# Nanobody swaps at the surface of a helix-turn-helix protein

The target was a helix-turn-helix domain-containing protein from Actinomycetes, possibly a single domain of a larger protein. Its binding site spanned helices and loops, mixing hydrophobic side chains with charged ones and exposed backbone.

Target sequence: MAPADTPGDRAASVSNATSASQFLTVAEVASLMRVSKMTVYRLVHNGELPAVRVGRSFRVHAKAVHDYLETSYFDAG

The starting binder was a 115-residue nanobody: QLQLVESGGGLVQAGGSMRLSCAASRNIELLNMMWHRQAPGKQRELVAKIILNFIYYADSVKGRFTISRDNTKNTVYLQMNSLKVEDTAVYYCAAASPAYKETYWGQGTQVTVSS

Co-folded model of the target and the binder:
């Protein structure tokens, strides 16, 4: 049973498994981030995870998932 | 906007344990929460971070330090076991919002490990 992955490892894994131009369903995002779909909706609602609305559902750019998990964005300080 | 207040630092003997707390002024569940430290004359370094269910530790503390989060109390913890003199530093809590590319810092808490 593996412990939780590091954020950097998971972000790299997302980039390798899906192209930066690919859009993901909420279910796919939840699986990649190891969270519930509800948490993904909360991330979208709060603006932490950019998404586009397609009808009654959301699509999330793979790059957005990568950027959320990637360590480079918190190194500015 | 977001305020972070560290507590729990102080003096401890080598081999001892200490738990740091970081109280946040609002909900932190979806933020990248981190502990950094800065030893005298050294650059600030990342010690641990937690984002959602993902956790990272610096190699120098892996197996000795544990980061955790209590979202109902808006608080992040750093449990430090088997402390070494080289762990002596000011420990800073930090929070990052990936969407807004902004980092918020606490004022730090001193940890001193004596031999």
């Amino acid at each position: 049973m593996a412990p939780a992955d590091t954020p950097g490892d998971r972000a790299a894994s997302v980039s390798n498994a899906t192209s930066a131009s690919q859009f993901l369903t909420v279910a796919e995002v939840a699986s990649l981030m190891r969270v519930s779909k509800m948490t993904v909706y909360r991330l979208v609602h709060n603006g932490e995870l950019p998404a586009v609305r397609v009808g009654r559902s959301f699509r999330v750019h793979a790059k957005a998932v990568h950027d959320y998990l990637e360590t480079s964005y918190f190194d500015a300080g | 906007q977001l305020q972070l207040v560290e507590s729990g630092g102080g003096l401890v003997q080598a081999g001892g344990s200490m738990r740091l707390s970081c109280a946040a002024s609002r909900n932190i569940e979806l933020l990248n929460m981190m502990w950094h430290r800065q030893a005298p004359g050294k650059q600030r370094e990342l010690v641990a971070k937690i984002i959602l269910n993902f956790i990272y530790y610096a190699d120098s503390v892996k197996g000795r330090f544990t980061i955790s989060r209590d979202n109902t109390k808006n608080t992040v913890y750093l449990q430090m076991n088997s402390l070494k003199v080289e762990d002596t530093a000011v420990y800073y809590c930090a929070a990052a919002s990936p969407a807004y590319k902004e980092t918020y810092w606490g004022q730090g808490t001193q940890v001193t490990v004596s031999s």

All structures and binding effects here were computed from models, not measured. Residues are numbered sequentially along each chain, not by an antibody scheme.

At the start, the nanobody's CDR1 loop met target Arg42, Leu43 and Tyr68. CDR2 covered a largely hydrophobic patch that included target Pro7, Met33, Val35, Tyr68 and Leu69, while CDR3 reached target Glu48 and Tyr68. Each mutant carried one swap in the nanobody and was compared with the parent sequence, meaning the best design up to that point.

1. Predicted binding after Glu29Lys was worse than that of the parent sequence. In CDR1, Glu29 had formed a salt bridge with target Arg42, whereas the lysine could not be placed reliably. Putting a positive charge beside an arginine probably turned attraction into repulsion, and glutamate stayed.

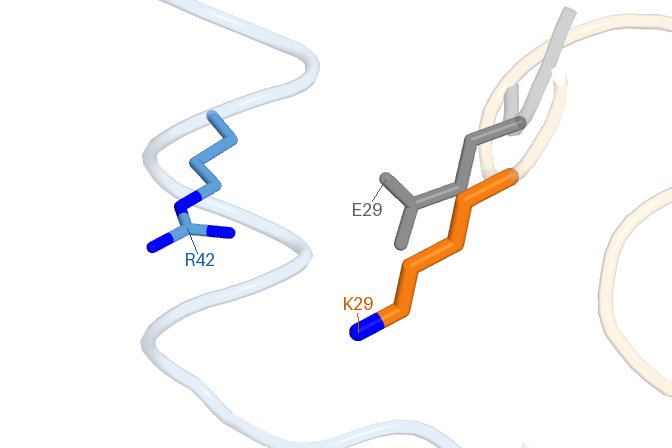
Glu29Lys beside target Arg42, with the old side chain in gray, the new one in orange and the target in blue. The close-ups each come from a single predicted structure, whose polar contacts are dashed; the text goes by what most predictions agree on, which may be fewer bonds.

2. Following Leu30Phe, the nanobody was predicted to bind about as strongly as before. This CDR1 residue kept its packing against target Arg42 and Leu43 and its backbone hydrogen bond to Tyr68, and the ring also reached Thr39 and Glu48. There seemed to be room for a larger hydrophobic group but little reward, so leucine was retained.

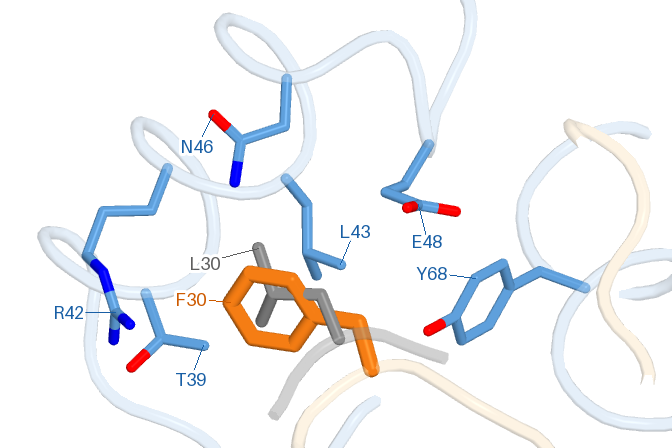
Leu30Phe among target Thr39, Arg42, Leu43, Glu48 and Tyr68.

3. With Ile51Val, predicted affinity went up. In CDR2, isoleucine had rested on target Pro7 and Tyr68, while valine, one carbon smaller, lay against Tyr68 and Leu69. Binder Asn32 and Lys49 gained hydrogen bonds to the target backbone at Tyr68 and Leu69, respectively, and binder Met34 met target Ser72. The smaller side chain may have let its neighbors settle closer. This mutant became the parent sequence.

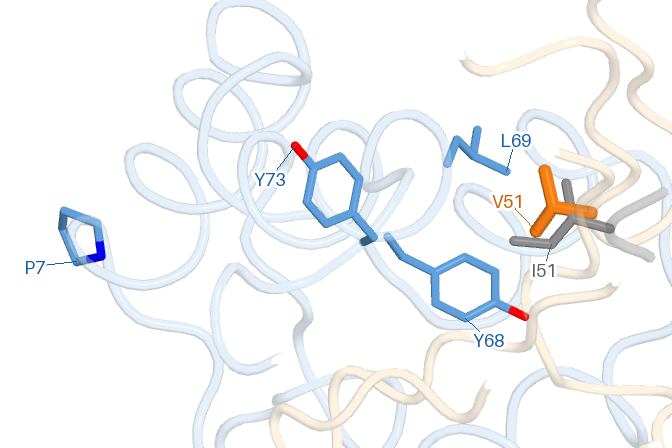
Ile51Val with target Pro7, Tyr68, Leu69 and Tyr73.

4. In the Phe54Tyr mutant, the modelled interaction with the target was weakened. Phe54 of CDR2 had contacted target Met33, Arg34 and Leu69, but tyrosine held only Met33. The contacts just gained by binder Asn32, Met34 and Lys49 also disappeared. The added hydroxyl may have suited this mostly nonpolar patch poorly, and the swap was dropped.

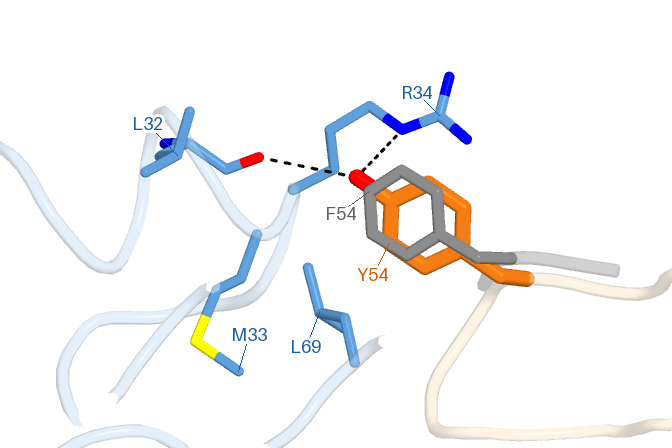
Phe54Tyr with target Leu32, Met33, Arg34 and Leu69.

5. The nanobody with Lys101Phe was a weaker predicted binder than the parent sequence. Both side chains at this CDR3 position leaned on target Phe74, so the ring found no new partner. Elsewhere, binder Lys49 traded its hydrogen bond to the backbone of target Glu70 for packing and a hydrogen bond with Ser72. That exchange may have been unfavorable, though the contacts gave no clear cause. Lys101 stayed.

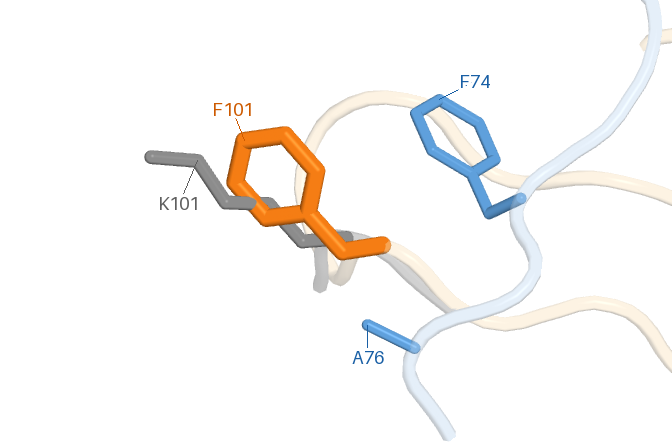
Lys101Phe near target Phe74 and Ala76.

6. Lys49His underperformed the parent sequence by a wide margin in the predictions. Lys49 of CDR2 had hydrogen-bonded to the target backbone at Leu69 and Glu70, and the model gave no dependable placement for histidine. Lysine's long, flexible chain can deliver a charged amine to backbone carbonyls, a job the shorter, mostly neutral histidine probably could not do. The swap was discarded.

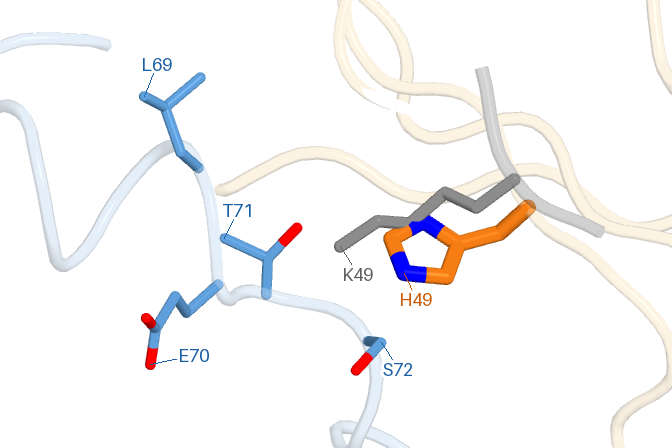
Lys49His alongside target Leu69, Glu70, Thr71 and Ser72.

7. Computed binding after Asn32Pro was better than that of the parent sequence. This CDR1 asparagine had hydrogen-bonded to the backbone of target Tyr68 and Thr71, and proline packed against those residues instead. Binder Leu31 gained contact with target Glu48, although binder Lys49 lost its bond to target Leu69. A snug nonpolar fit, perhaps with a stiffer loop, seemed to outweigh the lost hydrogen bonds. Pro32 was carried forward with Val51.

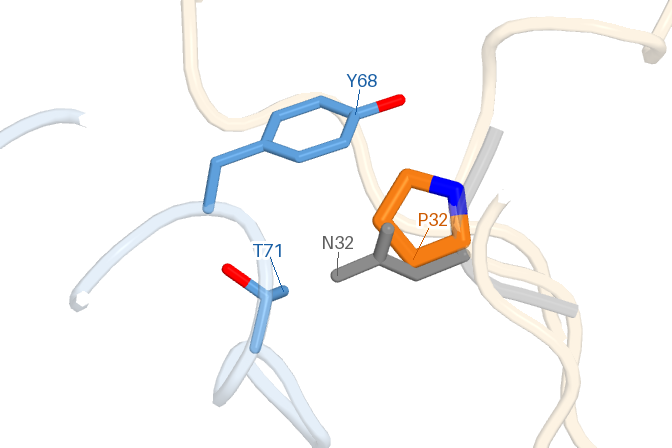
Asn32Pro with target Tyr68 and Thr71.

8. Following Lys101Gly, the nanobody was expected to bind more weakly. Glycine gave up the contact with target Phe74. Binder Lys49, Ala99 and Thr103 also lost hydrogen bonds to target Glu70, Glu48 and Phe74, respectively, despite new CDR3 packing at target Gly47 and Pro50. Taken with the phenylalanine result, this suggested that lysine helped position the surrounding interface, and it was kept.

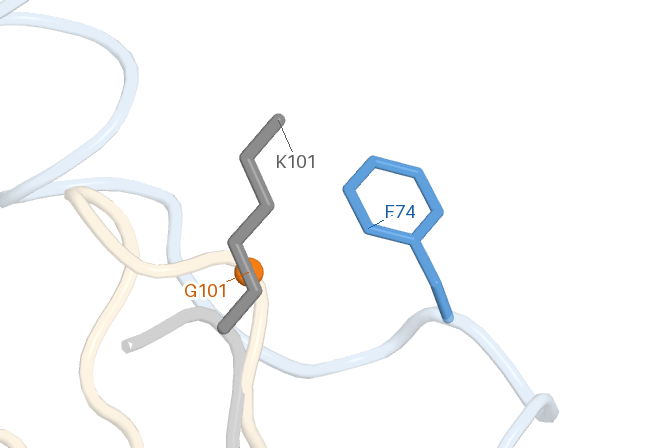
Lys101Gly next to target Phe74.

9. With Phe54Tyr, this time on the parent sequence containing Pro32, predicted affinity went down. Tyrosine kept the packing against target Met33, Arg34 and Leu69 and added hydrogen bonds to Arg34 and the Leu32 backbone. Binder Met34 and Lys49 also picked up target Tyr73 and Thr71. These gains did not explain the result, although taking the hydroxyl out of water may have cost more than its bonds repaid. Phe54 remained.

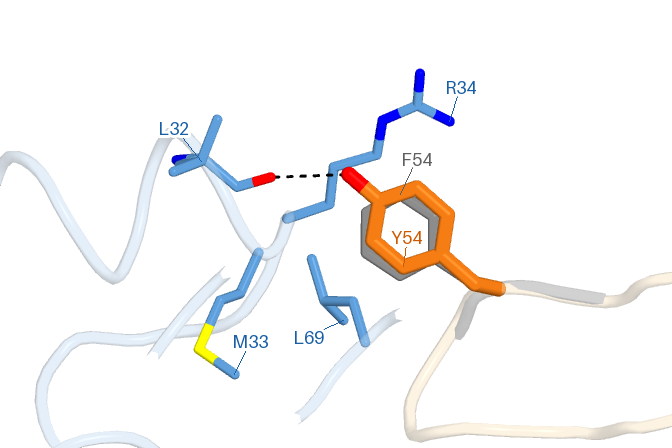
Phe54Tyr with target Leu32, Met33, Arg34 and Leu69, with the old binder laid onto the new pose.

10. In the Val51Leu mutant, the predicted interaction was greatly weakened. Both residues touched target Tyr68 and Leu69, so the contacts alone offered no explanation. Since valine had also beaten isoleucine, a reasonable inference was that this spot had little room for an extra carbon. Valine stayed in place.

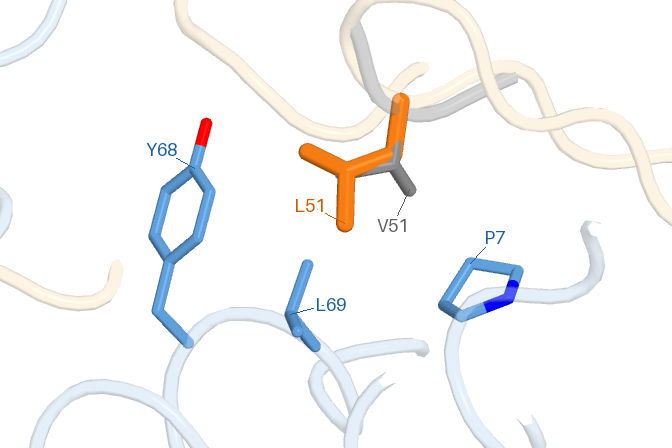
Val51Leu with target Pro7, Tyr68 and Leu69, with the old binder superimposed on the new pose.

11. The nanobody with Phe54Asp was a weaker computed binder than the parent sequence. Aspartate formed a salt bridge with target Arg34 but gave up the ring's packing against Met33, Arg34 and Leu69, and binder Lys49 lost its bond to the backbone of target Glu70. A charge pair apparently could not replace hydrophobic coverage here, so the swap was set aside.

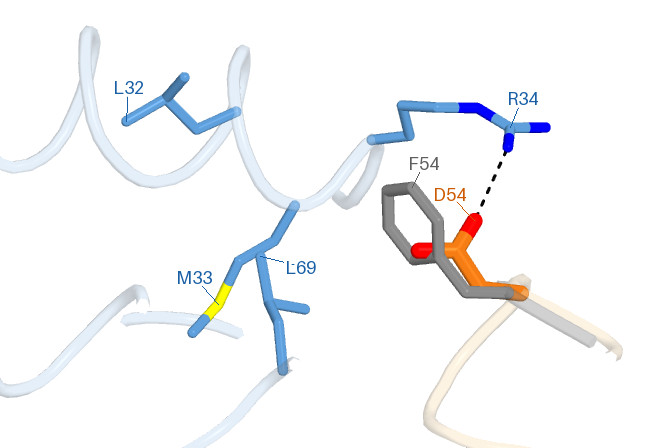
Phe54Asp among target Leu32, Met33, Arg34 and Leu69.

12. Leu52Ile underperformed the parent sequence in predicted binding. Leu52 of CDR2 had nestled against target Met33, Val35 and Tyr68, and isoleucine kept only Val35 and Tyr68. The two residues are the same size, but isoleucine branches nearer the backbone, which probably left it the wrong shape to reach Met33. Leucine was retained.

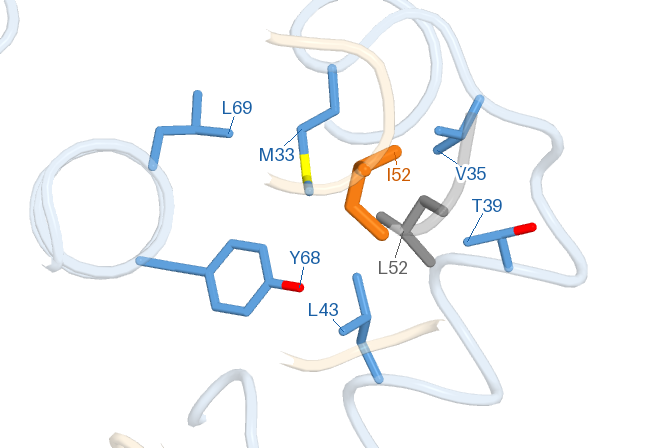
Leu52Ile with target residues including Met33, Val35 and Tyr68.

13. Predicted binding after Ser97Thr was on par with that of the parent sequence. In CDR3, serine's hydrogen bond to target Glu48 gave way to packing against the same residue, while binder Lys49 regained its bond to the backbone of target Leu69. These small changes may have offset one another, and serine stayed.

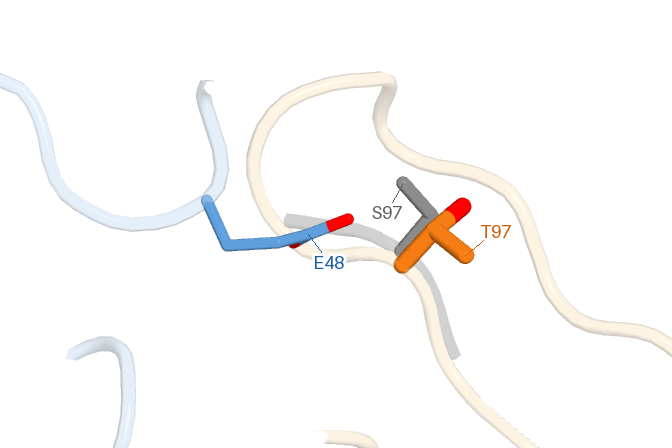
Ser97Thr beside target Glu48.

14. Following Leu30Tyr, the nanobody was predicted to bind far more weakly. Tyrosine kept the contacts with target Arg42, Leu43 and Tyr68, reached Thr39 and added a hydrogen bond to Arg42, none of which accounted for the drop. Because phenylalanine had been tolerated on an earlier parent sequence, the hydroxyl was a likelier cause than the ring. The swap was not kept.

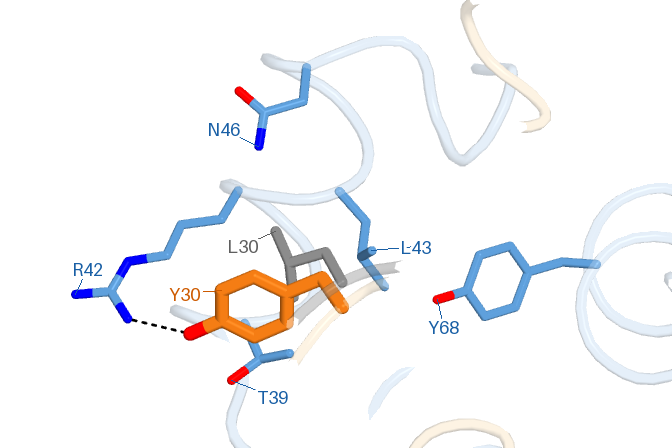
Leu30Tyr among target Thr39, Arg42, Leu43, Asn46 and Tyr68.

15. With Pro98Leu, computed affinity went up. This CDR3 proline had touched target Tyr68 and Phe74. Leucine instead spread across Glu48, Pro50, Tyr73 and Phe74, and its backbone hydrogen-bonded to Glu48. Binder Lys49 gained a bond to target Thr71, while binder Met34 and Ala99 lost packing at target Ser72 and Glu48. Leucine offers longer reach and a backbone NH that proline lacks, and either may have helped. Leu98 joined the parent sequence.

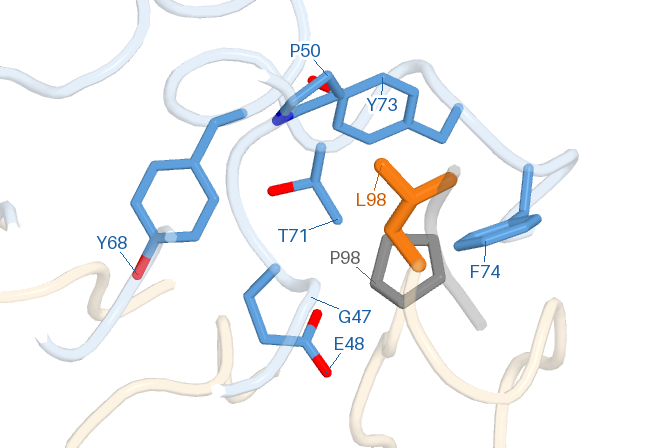
Pro98Leu with target Glu48, Pro50, Tyr68, Tyr73 and Phe74.

16. In the Leu30Tyr mutant of this updated parent sequence, the modelled interaction was weakened. The ring lay against target Thr39, Arg42 and Leu43, and the backbone bond to Tyr68 survived, but binder Glu29 lost its salt bridge to target Arg42. That loss may have contributed here, though a poorly accommodated hydroxyl would fit both tyrosine results. Leu30 remained.

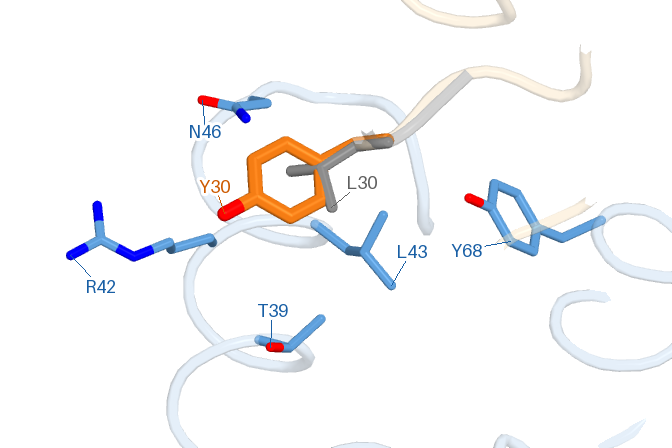
Leu30Tyr with target Thr39, Arg42, Leu43, Asn46 and Tyr68.

17. The nanobody with Ile55Val was comparable to the parent sequence in predicted binding. Either side chain at this CDR2 position only grazed target Asp5, Thr6 and Pro7. Removing a carbon at the rim of the interface probably changed little, and isoleucine was kept.

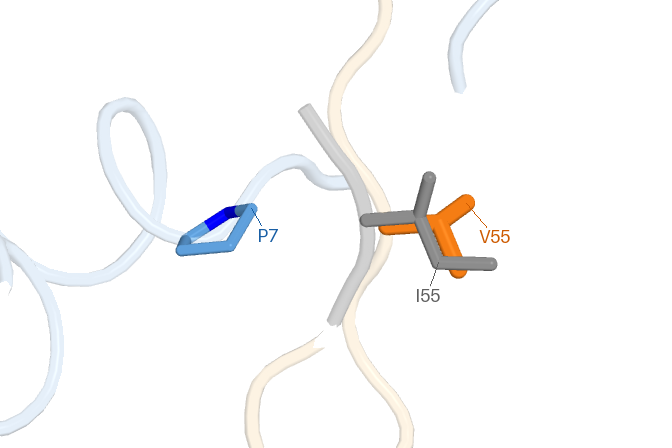
Ile55Val near target Pro7.

18. Tyr56Phe performed like the parent sequence in the predictions. Tyr56 of CDR2 had just brushed target Pro7, and phenylalanine made no consistent contact. The hydroxyl appeared to matter little at this edge, and the parent sequence was left unchanged.

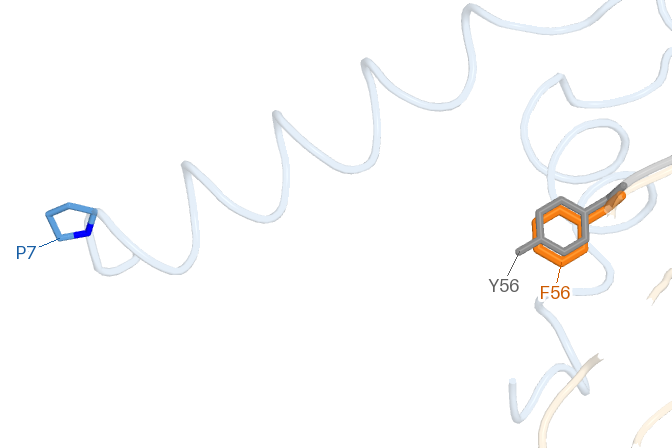
Tyr56Phe near target Pro7.

The best design combined Ile51Val, Asn32Pro and Pro98Leu. It was predicted to bind far better than the starting nanobody, and its interface was modelled with confidence.

Final sequence: QLQLVESGGGLVQAGGSMRLSCAASRNIELLPMMWHRQAPGKQRELVAKIVLNFIYYADSVKGRFTISRDNTKNTVYLQMNSLKVEDTAVYYCAAASLAYKETYWGQGTQVTVSS

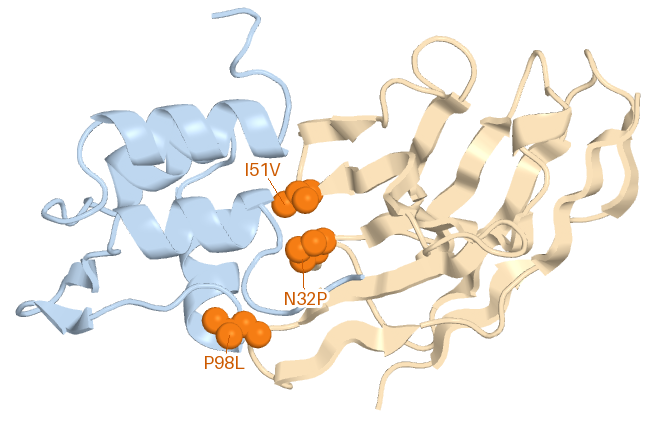
The final complex, with the target in pale blue, the binder in pale orange and the side chains that differ from the start as orange spheres.

Overall, the predictions favored a closely fitted hydrophobic center. In CDR2, that meant a small valine at 51 against target Tyr68 and Leu69, leucine at 52 reaching target Met33 and Val35, and phenylalanine at 54 covering target Met33, Arg34 and Leu69. Proline at binder position 32 suited target Tyr68 and Thr71, while leucine at 98 spanned the target loops carrying Glu48, Pro50, Tyr73 and Phe74.

Around that center, the models favored an acidic residue at binder position 29 facing target Arg42, a nonpolar leucine or phenylalanine at 30, lysine at 49 to reach the target backbone at Leu69 and Glu70, and lysine at 101. Binder Asn53 hydrogen-bonded to the backbone of target Arg34 but was never varied, and positions 55, 56 and 97 tolerated conservative swaps.

The changes to avoid, by these predictions, were tyrosine at 30 or 54, aspartate at 54, extra bulk at 51, altered branching at 52, charge reversal at 29, histidine at 49, and glycine or phenylalanine at 101. On the hydrophobic parts of this site, a side chain's shape and nonpolar character appeared to count for more than an added hydrogen bond or salt bridge.